# Editing an antibody Fv against a Xenorhabdus DUF3969 family protein

The antibody covered a largely helical surface of its target, a DUF3969 family protein from Xenorhabdus. Aspartates and glutamates were spread across this surface, interrupted by uncharged residues including glutamine, serine and leucine.

Target sequence: MKLCYTIEQKHAEKFISFLIVGVLYSLEKKIISIDEAEGFIFQPDEIKSLKKINASRELIDIIEGGCQLEDVESLIPEKLPKNIRELLQETLSVIRNNKEIGRLVEKVITVKSNW

Starting VH and VL sequences: VH: QVQLQESGPGLVKPSETLSLTCTVSGGSITRGNGQWGWIRQPPGKGLEWIGSIEASGTAYYNPSLKSRVTISVDTSKNQFSLKMNSMTAADTAVYYCARLIDRLLNRPRRIRGRFFLYWGQGTLVTVSS VL: QSALTQPPSVSGAPGQRVAISCTGSSAYIGPDSVVHWYQQLPRTAPKLLIYGNSKRPSGVPDRFSGSQSGTSASLVITGLQPEDEADYFCQSTDDSTNVIVFGTGTKVTVL

This is the structural model for those sequences.
């Protein structure tokens, strides 16, 4: 079984940004690890997928920053909280600058079988 | 934390091919937008960059060695590798793998530079008949 | 020839200041390039000491400092200690060719 969320491409950036905010806030609160955040969204392969849907440079830069958090931890761990907060603020700015996903936007959560 | 470990033969005959593997542990080789590099150091001498590779498979080489060096990555094994053809006594060195950071997180148009964040302990390769 | 030149050796007594120069063409040390420094203790792998001309990784004492001006970079060690006896290498990259180069290396001897 798979959980699927379907939304038009023009709203994809804002949708992805909501997910990123959840991940970054969970990181800031130490509820999840950097390893889990990378497994969820902060992967180089996600950058390729986002470029195919014409994601903004701002969103791509945020994902790249997330991919580098392990290196920040290795190099200057005391600055890791600040880097997470900066990424979070950048992501909130992306959300603010995107069109509202309101009640009239078609969006569907479905459950699909693998058969 | 992420650790790097070189593995391969310590002795190679002249004219043969060196094969080394670097195993990444404590983290994924696909992490970040940086690269994974190979550096060598002849005994008592300085450091020479051999080349580096992105997790995507795009490789970059020192022009002086490019004709006989191949760097590859196997993401399923969390490893990257070095092959160097036509070994000579001059290629006797300690070979290091390292994490190459391509971009700092400070935004944007910040100072950019490629530096080697962490290194393996190195493996001595002697070229001798 | 190496693109980055360092003095072969420098020495100082404990507590003193030593400086290591790293000089090269503007392709390697200039407004658009940065210099990094590595410390290599005897029989060990190099360790990042300074990055981005002047920044220290966590755990590197503040007696180590770096700077860049013109076509020259400098690593300064103040309050020299016996454990600072090591080889030191600068490193840069030519952004147009992506060629990474290390300096010739400097042996620091603590007297």
């Amino acid at each position: 079984m798979k959980l699927c969320y379907t939304i038009e491409q023009k709203h994809a950036e804002k949708f992805i940004s909501f997910l990123i905010v959840g991940v970054l806030y969970s990181l800031e609160k130490k509820i999840i690890s950097i390893d889990e955040a990378e497994g969820f969204i902060f992967q180089p392969d996600e950058i390729k997928s986002l470029k195919k849907i014409n994601a903004s440079r701002e969103l791509i830069d945020i994902i790249e920053g997330g991919c580098q958090l392990e290196d920040v931890e290795s190099l200057i761990p005391e600055k890791l909280p600040k880097n997470i907060r900066e990424l979070l603020q950048e992501t909130l700015s992306v959300i603010r600058n995107n069109k509202e996903i309101g009640r009239l936007v078609e969006k569907v959560i479905t459950v699909k079988s693998n058969w | 934390q992420v650790q790097l470990q070189e593995s391969g033969p310590g002795l190679v005959k002249p004219s043969e091919t060196l094969s080394l593997t670097c195993t990444v542990s404590g983290g994924s080789i696909t992490r970040g937008n940086g690269q994974w590099g190979w550096i060598r150091q002849p005994p008592g001498k300085g450091l020479e960059w051999i080349g580096s590779i992105e997790a995507s498979g795009t490789a970059y080489y020192n022009p002086s060695l490019k004709s006989r060096v191949t760097i590859s990555v196997d993401t399923s094994k969390n490893q990257f590798s070095l092959k160097m053809n036509s070994m000579t006594a001059a290629d006797t060195a300690v070979y290091y793998c390292a994490r190459l950071i391509d971009r700092l997180l400070n935004r944007p148009r910040r100072i950019r530079g490629r530096f080697f964040l962490y290194w393996g302990q190195g493996t001595l390769v002697t070229v001798s008949s | 020839q190496s693109a980055l030149t360092q003095p072969p050796s420098v020495s100082g007594a404990p507590g003193q200041r030593v400086a290591i120069s790293c000089t090269g063409s503007s392709a390697y040390i200039g407004p658009d390039s940065v210099v990094h420094w590595y410390q290599q203790l005897p029989r060990t792998a190099p360790k990042l000491l300074i990055y981005g001309n002047s920044k220290r990784p966590s755990g590197v004492p503040d007696r180590f400092s770096g700077s860049q001006s013109g076509t020259s970079a400098s690593l300064v060690i103040t309050g020299l200690q016996p454990e600072d006896e090591a080889d030191y290498f600068c490193q840069s990259t030519d952004d147009s060719t992506n060629v990474i180069v290390f300096g010739t290396g400097t042996k620091v001897t603590v007297l």

All structures here were computed, and every verdict on binding came from a prediction about the interface, not from a measurement. Numbering runs sequentially along each chain and follows no antibody scheme. Binder residues carry VH or VL, and the rest belong to the target.

In the starting model, VH Arg31 in CDR-H1 and VH Arg99, Arg103 and Arg107 in CDR-H3 formed salt bridges with target carboxylates. VH Phe115, VH Leu117, VL Tyr51 and VL Pro57 gathered around target Leu75. Each variant was made from the best design available at that point, called the parent sequence.

## Variant 1

The edits were VH glycine 32 to tyrosine, VH arginine 107 to phenylalanine, VL tyrosine 51 to serine and VL serine 58 to glycine. Predicted affinity decreased sharply, and the edits were dropped.

VH Arg107 had paired with target Glu90 and hydrogen-bonded to the backbone of Asp61, and a phenyl ring can do neither. VL Tyr51 had rested against target Leu75, while VL Ser58 had bonded to Leu75 and Glu78. VH Gly32 had only grazed the target. The variant could not be placed reliably, so the responsible edit remained unknown.

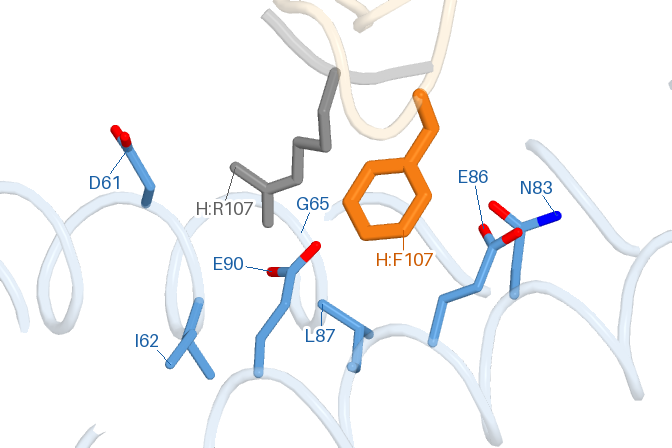
VH arginine 107 to phenylalanine, with the old side chain gray, the new one orange, and target residues including Asp61 and Glu90 blue. Dashes in these pictures mark polar contacts in a single prediction; the discussion ignores those that don't recur across predictions.

## Variant 2

This variant combined VH arginine 103 to lysine, VH leucine 105 to glycine, VL proline 57 to aspartate and VL serine 58 to histidine. It ranked lower than the parent sequence, which stayed in place.

No dependable model of the complex emerged. Lysine kept the charge that had paired VH Arg103 with target Glu64, but glycine removed the VH Leu105 side chain that had lain against Gly65 and Gln68. Replacing VL Pro57, a neighbor of target Leu75, with a carboxylate may also have been costly on so acidic a surface.

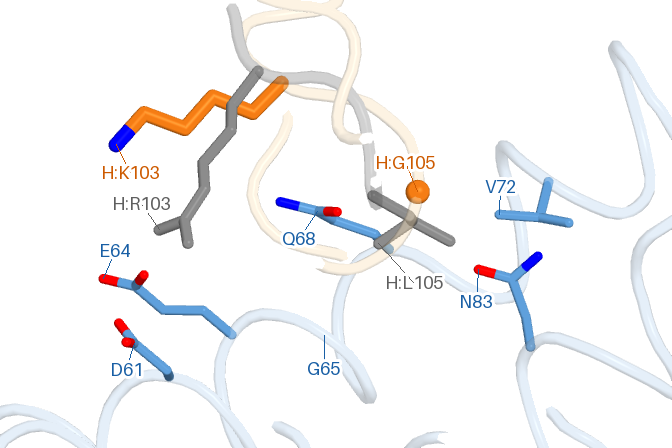
VH leucine 105 to glycine and VH arginine 103 to lysine, with target Glu64, Gly65 and Gln68.

## Variant 3

VH threonine 30 to serine, VH phenylalanine 115 to methionine, VH leucine 117 to phenylalanine and VL proline 57 to isoleucine were made together. The calculation disfavored the set, and it was discarded.

VH Thr30 had only brushed target Pro44, whereas the other three residues had all touched Leu75. Their replacements were still hydrophobic, but reshaping several neighbors at once may have spoiled the fit. The predicted complex was too uncertain to confirm this.

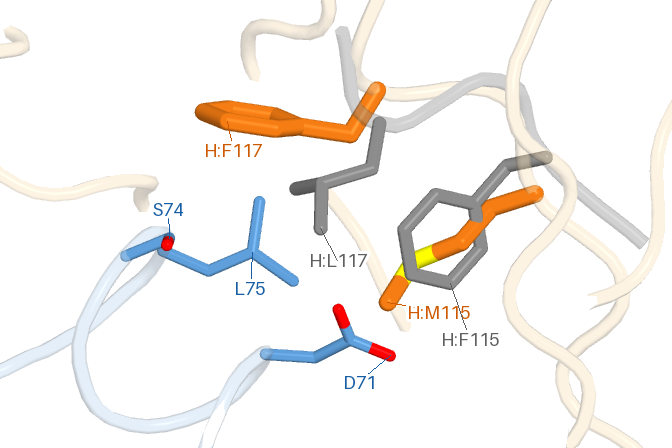
VH leucine 117 to phenylalanine and VH phenylalanine 115 to methionine, with target Asp71, Ser74 and Leu75.

## Variant 4

All the edits lay in VH: threonine 30 to alanine, isoleucine 101 to leucine, arginine 103 to proline and leucine 105 to isoleucine. Predicted binding was reduced, and none was kept.

Proline removed the charge that had engaged target Glu64 and may have constrained the CDR-H3 backbone awkwardly. The swaps at VH 101 and 105 moved the branch points of side chains that had leaned on target Asp71 and Gln68, respectively. Without a trustworthy pose, these possibilities could not be separated.

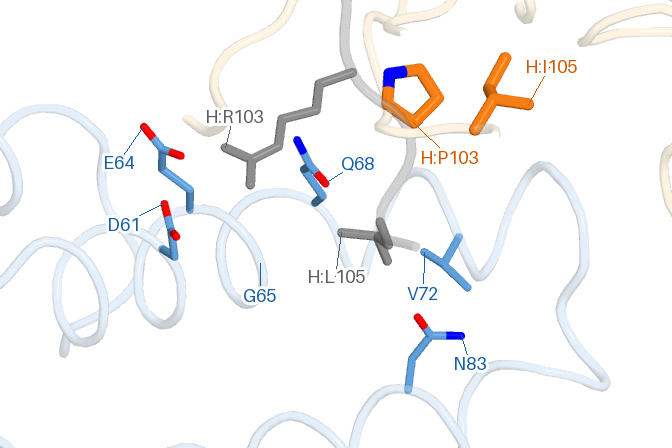
VH leucine 105 to isoleucine and VH arginine 103 to proline, laid onto the parent sequence's pose near target Glu64 and Gln68.

## Variant 5

The sole edit was VH leucine 105 to methionine. Predicted binding was essentially unchanged, so leucine stayed.

Leucine had contacted target Gly65 and Gln68, and methionine retained the Gln68 contact. A flexible hydrophobic side chain of similar size apparently served about as well.

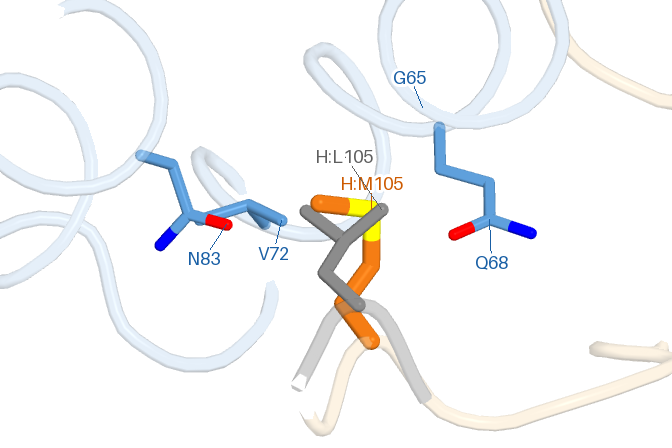
VH leucine 105 to methionine, with target Gly65, Gln68 and Val72.

## Variant 6

In VH, the edits were asparagine 33 to tyrosine, arginine 99 to histidine and phenylalanine 115 to methionine. The variant ranked about level with the parent sequence and was not adopted.

VH Asn33 had scarcely reached target Gln68, whereas the tyrosine settled against Pro44 and Cys67. VH Ile101 also gained contact with target Leu75. Against that, VH His99 lost the salt bridge to Asp71, and VH Met115 only skimmed Leu75. Gains and losses may have cancelled.

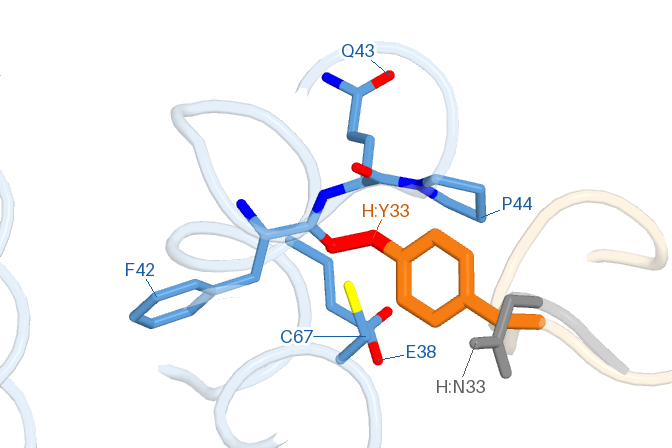
VH asparagine 33 to tyrosine, with the old binder laid onto the new pose near target Pro44 and Cys67.

## Variant 7

The sole edit was VH arginine 103 to leucine. Predicted affinity increased, and this variant became the parent sequence.

The arginine's salt bridge with target Glu64 gave way to leucine packing against Gln68, and neighboring VH Leu104 gained a backbone hydrogen bond to that glutamine. An exposed salt bridge often contributes little, because both partners must shed water to form it. A plausible reading is that leucine let the loop sit more snugly on target Gln68, which outweighed the lost charge pair.

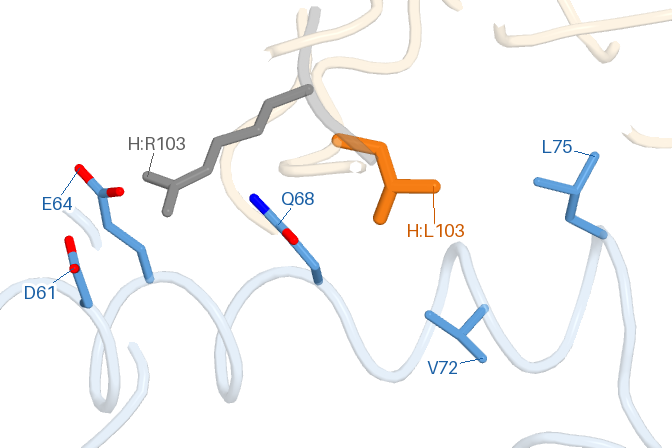
VH arginine 103 to leucine, with target Glu64, Gln68 and Val72.

## Variant 8

This set comprised VH arginine 99 to lysine, VH arginine 110 to lysine, VH tyrosine 118 to histidine and VL tyrosine 51 to arginine. It was strongly disfavored by the calculation and set aside.

In the parent sequence, VH Arg99 had paired with target Asp71, VH Arg110 with Asp61, and VH Tyr118 had hydrogen-bonded to Ser74. Lysine preserves charge but lacks arginine's reach and broad hydrogen-bonding group. At VL 51, a charged side chain replaced a ring that had covered target Leu75. Any of these could have mattered, and no reliable pose was available to decide.

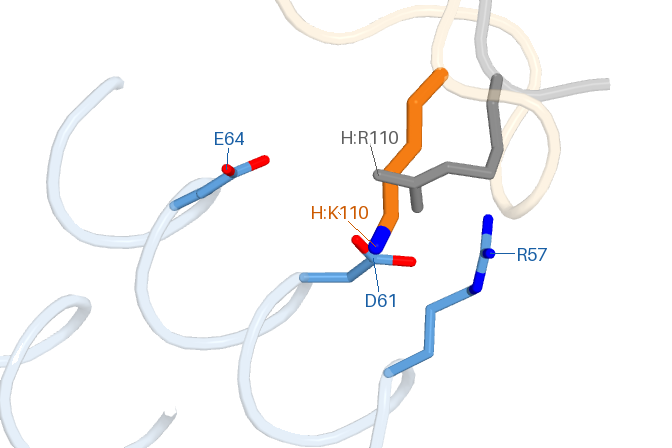
VH arginine 110 to lysine, laid onto the parent sequence's pose near target Arg57, Asp61 and Glu64.

## Variant 9

The VH edits were glycine 32 to leucine, isoleucine 101 to proline, leucine 117 to isoleucine and tyrosine 118 to phenylalanine. Together they were expected to reduce affinity, so the parent sequence was retained.

VH Leu32 touched target Glu70 but lacked the glycine's backbone hydrogen bond to Glu38. VH Phe118, having no hydroxyl, lay against Ser74 without bonding to it. VH Pro101 still met Asp71, and VH Ile117 kept Leu75 but not Ser74. Farther away, VH Arg107 lost its bond to the Asp61 backbone. The forfeited hydrogen bonds offered a likely explanation.

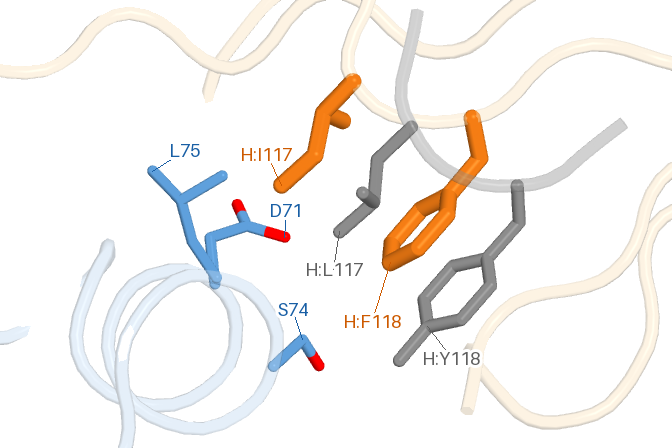
VH leucine 117 to isoleucine and VH tyrosine 118 to phenylalanine, with target Asp71, Ser74 and Leu75.

## Variant 10

Here VH received glutamine 35 to tyrosine, aspartate 102 to glutamate, asparagine 106 to aspartate and phenylalanine 115 to methionine. Predicted affinity held about steady, and the edits were not carried forward.

VH positions 35 and 106 made no lasting target contact before or after. VH 102 kept its backbone hydrogen bond to target Gln68, an interaction that needs no particular side chain. Packing on target Leu75 from VH 115 and 117 loosened, and the contacts did not explain why this cost so little.

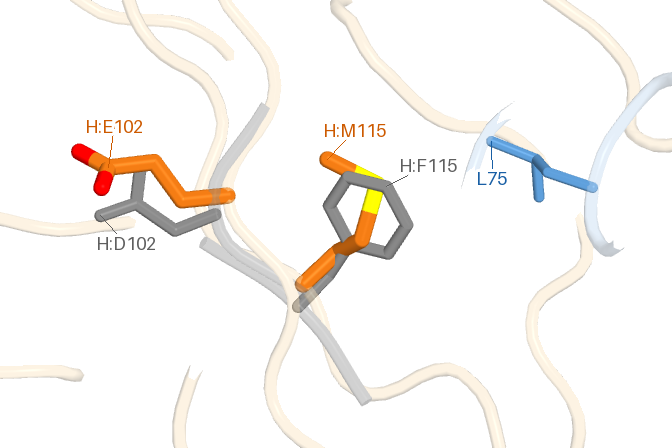
VH aspartate 102 to glutamate and VH phenylalanine 115 to methionine, with target Leu75.

## Variant 11

The edits were VH arginine 107 to isoleucine, VH arginine 110 to methionine, VH tyrosine 118 to leucine and VL tyrosine 51 to alanine. This variant ranked far lower and was dropped.

The arginines had paired with target Glu90 and Asp61, and the tyrosines had contacted Ser74 and Leu75. No credible complex was predicted afterward. Removing positive charge opposite carboxylates probably hurt, although the loss of the VL Tyr51 ring was also a candidate, since that residue had been replaced in variants 1 and 8 too.

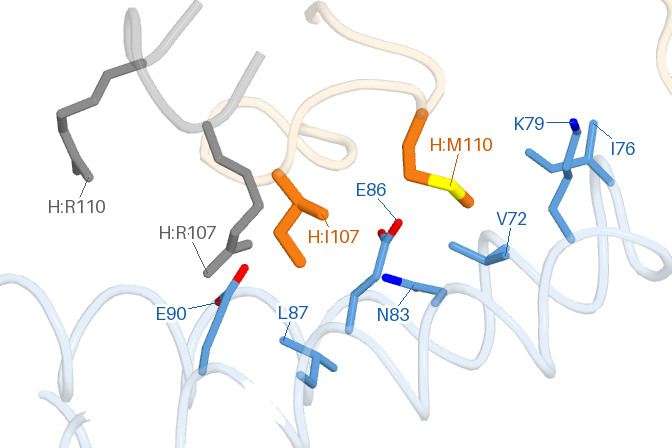
VH arginine 107 to isoleucine and VH arginine 110 to methionine, with target Glu86, Leu87 and Glu90.

## Variant 12

VH aspartate 102 to valine, VH leucine 104 to phenylalanine and VH tyrosine 118 to histidine accompanied VL proline 57 to isoleucine. The calculation showed no clear preference, leaving the parent sequence in place.

VH 102 and 104 kept their backbone hydrogen bonds to target Gln68 despite their new side chains, which may explain the tolerance. VH His118 let go of target Ser74, VL Ile57 hardly reached Leu75, and some packing elsewhere disappeared, including that of VH Leu103 on Gln68. Those contacts seemed dispensable in this combination.

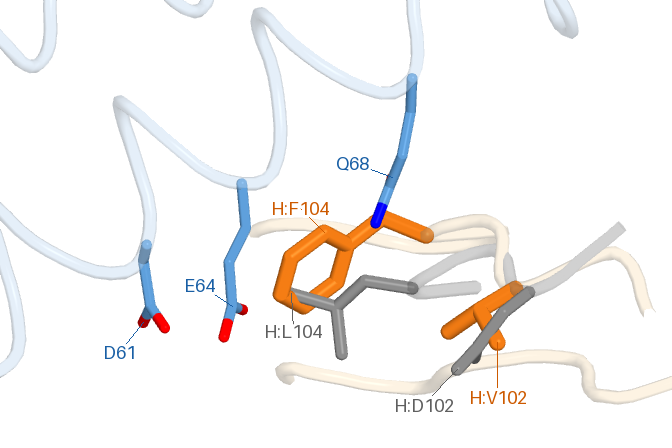
VH leucine 104 to phenylalanine and VH aspartate 102 to valine, with target Asp61, Glu64 and Gln68.

## Variant 13

This variant carried VH isoleucine 101 to lysine, VH leucine 104 to histidine and VH leucine 117 to serine. Predicted affinity decreased, and it was not kept.

VH Lys101 formed salt bridges with target Glu70 and Asp71 and hydrogen-bonded to Ser74. However, VH Arg99 switched from Asp71 to Glu70, and VH Asp102 lost its backbone bond to Gln68, although VH His104 kept its own. The small VH Ser117 made only glancing contact with Leu75. The added charge may have mostly rearranged existing pairings while useful packing was lost.

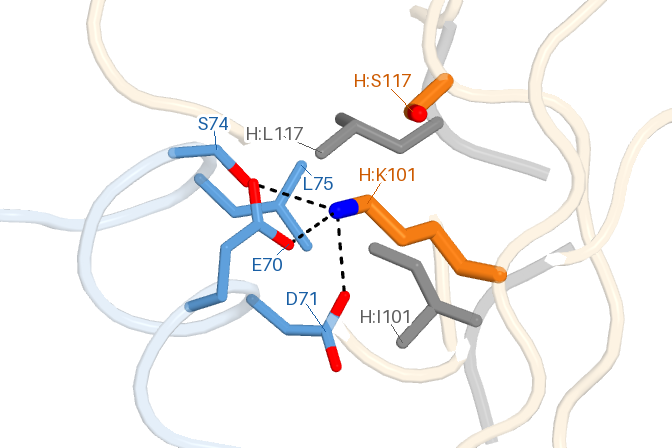
VH isoleucine 101 to lysine and VH leucine 117 to serine, with target Glu70, Asp71, Ser74 and Leu75.

## Variant 14

The only edit was VH arginine 31 to glutamate. Predicted binding was about the same, and arginine remained.

A salt bridge with target Glu70 became a close approach of like charges, which would ordinarily be unfavorable. VH Gly32 gained a backbone hydrogen bond to Glu70, while other contacts shifted in both directions. Water may have screened the repulsion, and the charge at VH 31 appeared to matter little.

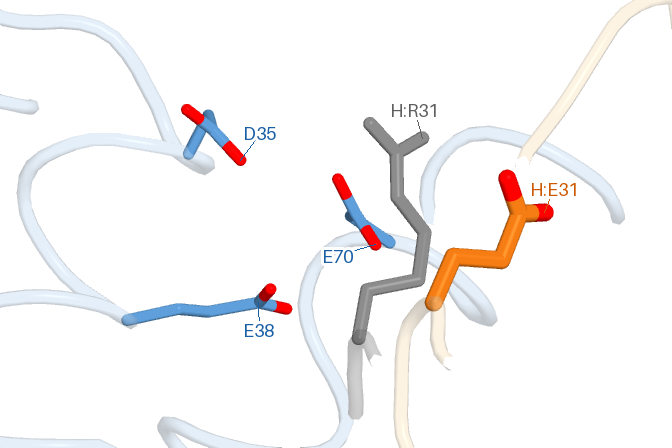
VH arginine 31 to glutamate, with target Asp35, Glu38 and Glu70.

## Variant 15

The VH edits were glycine 32 to proline, arginine 107 to lysine, leucine 117 to asparagine and tyrosine 118 to arginine. Predicted binding was improved, and all four entered the parent sequence.

VH Pro32 exchanged a backbone hydrogen bond to target Glu38 for packing against Glu38 and Cys67, and may have stiffened CDR-H1. VH Lys107 preserved the salt bridge to Glu90. VH Asn117 took over hydrogen bonding to Ser74, which VH Arg118 only brushed. Elsewhere, VH Ile101 reached Leu75 and VH Arg110 paired with Glu64, though VH Asp102 lost its bond to Gln68. No single edit could be credited.

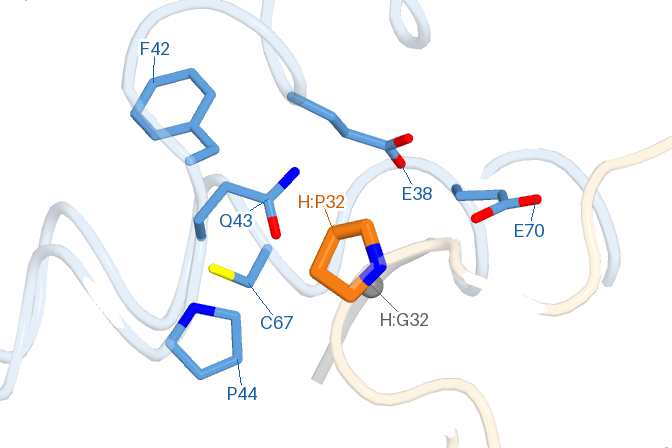
VH glycine 32 to proline, with target Glu38, Gln43 and Cys67.

## Variant 16

VH threonine 30 to serine, VH glycine 34 to alanine and VH isoleucine 101 to histidine came together. The calculation favored them, making this the new parent sequence.

VH His101 kept the isoleucine's packing on target Asp71 and Leu75 and added a hydrogen bond to Asp71, a good match for a spot where a carboxylate adjoins a hydrophobic side chain. VH 30 and 34 made no persistent target contact, yet VH Asn33 between them gained hydrogen bonds to Glu38 and the Phe42 backbone. VH Pro32 moved from Cys67 to Gln43, and VH Asn117 lost its bond to Ser74. The benefit could have come from histidine, a reshaped CDR-H1, or both.

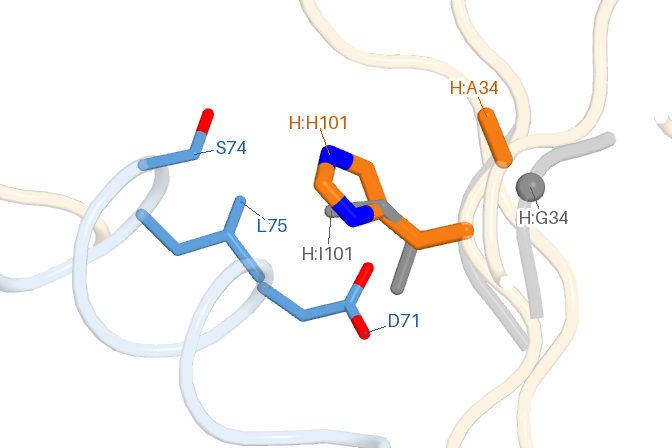
VH isoleucine 101 to histidine and VH glycine 34 to alanine, with target Asp71, Ser74 and Leu75.

## Variant 17

The edits were VH leucine 104 to isoleucine, VH arginine 112 to threonine and VL serine 58 to glycine. The variant ranked lower and was discarded.

Backbone bonds from VH 104 to target Gln68 and from VL 58 to Leu75 survived. Target Glu64, however, lost both the packing of VH Leu104 and its salt bridge with VH Arg112, and Glu78 lost its hydrogen bond with VL Ser58. The VH Asn33 hydrogen bonds also vanished. These losses presumably outweighed a restored bond between VH Asn117 and target Ser74.

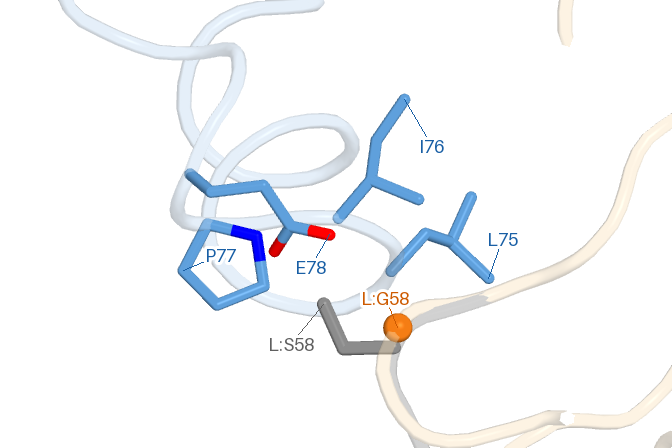
VL serine 58 to glycine, with target Leu75, Pro77 and Glu78.

## The final design

Variant 16 was the best design overall. It ranked far higher than the start, with a moderately confident predicted interface. VL was unchanged, and VH had acquired Ser30, Pro32, Ala34, His101, Leu103, Lys107, Asn117 and Arg118.

Final sequences: VH: QVQLQESGPGLVKPSETLSLTCTVSGGSISRPNAQWGWIRQPPGKGLEWIGSIEASGTAYYNPSLKSRVTISVDTSKNQFSLKMNSMTAADTAVYYCARLHDLLLNKPRRIRGRFFNRWGQGTLVTVSS VL: QSALTQPPSVSGAPGQRVAISCTGSSAYIGPDSVVHWYQQLPRTAPKLLIYGNSKRPSGVPDRFSGSQSGTSASLVITGLQPEDEADYFCQSTDDSTNVIVFGTGTKVTVL

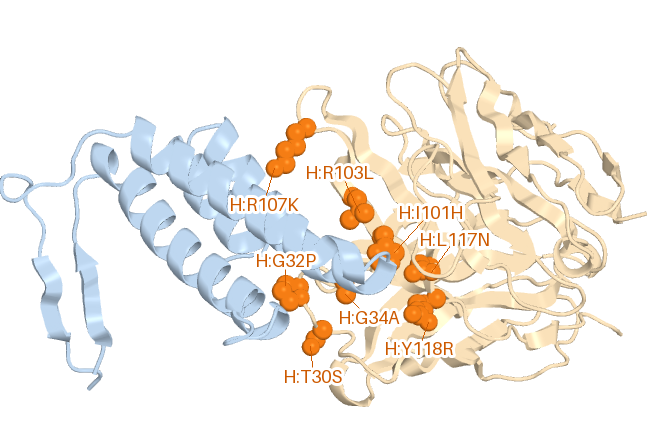
The whole final complex, with the target pale blue, the binder pale orange and side chains that differ from the start as orange spheres.

## What this target wants from a binder

The predictions favored positive charge at particular places on the acidic surface: VH Lys107 against target Glu90, VH Arg110 against Asp61 and Glu64, VH Arg112 against Glu64, and VH Arg99 against Glu70 and Asp71. Charge was not useful everywhere. Reversing it at VH 31 made little difference, and the only gain traced to a single edit replaced VH Arg103 with a leucine lying on target Gln68.

They also favored designs combining close packing with hydrogen bonds: histidine at VH 101 against target Asp71 and Leu75, the VH 104 backbone against Gln68, and VH Pro32 and Asn33 beside target Glu38, Phe42 and Gln43. Target Leu75 remained surrounded by the rings of VH Phe115, VL Tyr51 and VL Pro57, with the small, polar VL Ser58 bonding to its backbone and to Glu78. VH 102 and 118 tolerated varied side chains.

The predictions argued against replacing VL Tyr51, which was changed in every large decline. They also disfavored variants with hydrophobic residues at VH 107 or replacements of VH Arg110 or VL Ser58. Those edits always came with others, so each warning remains an inference.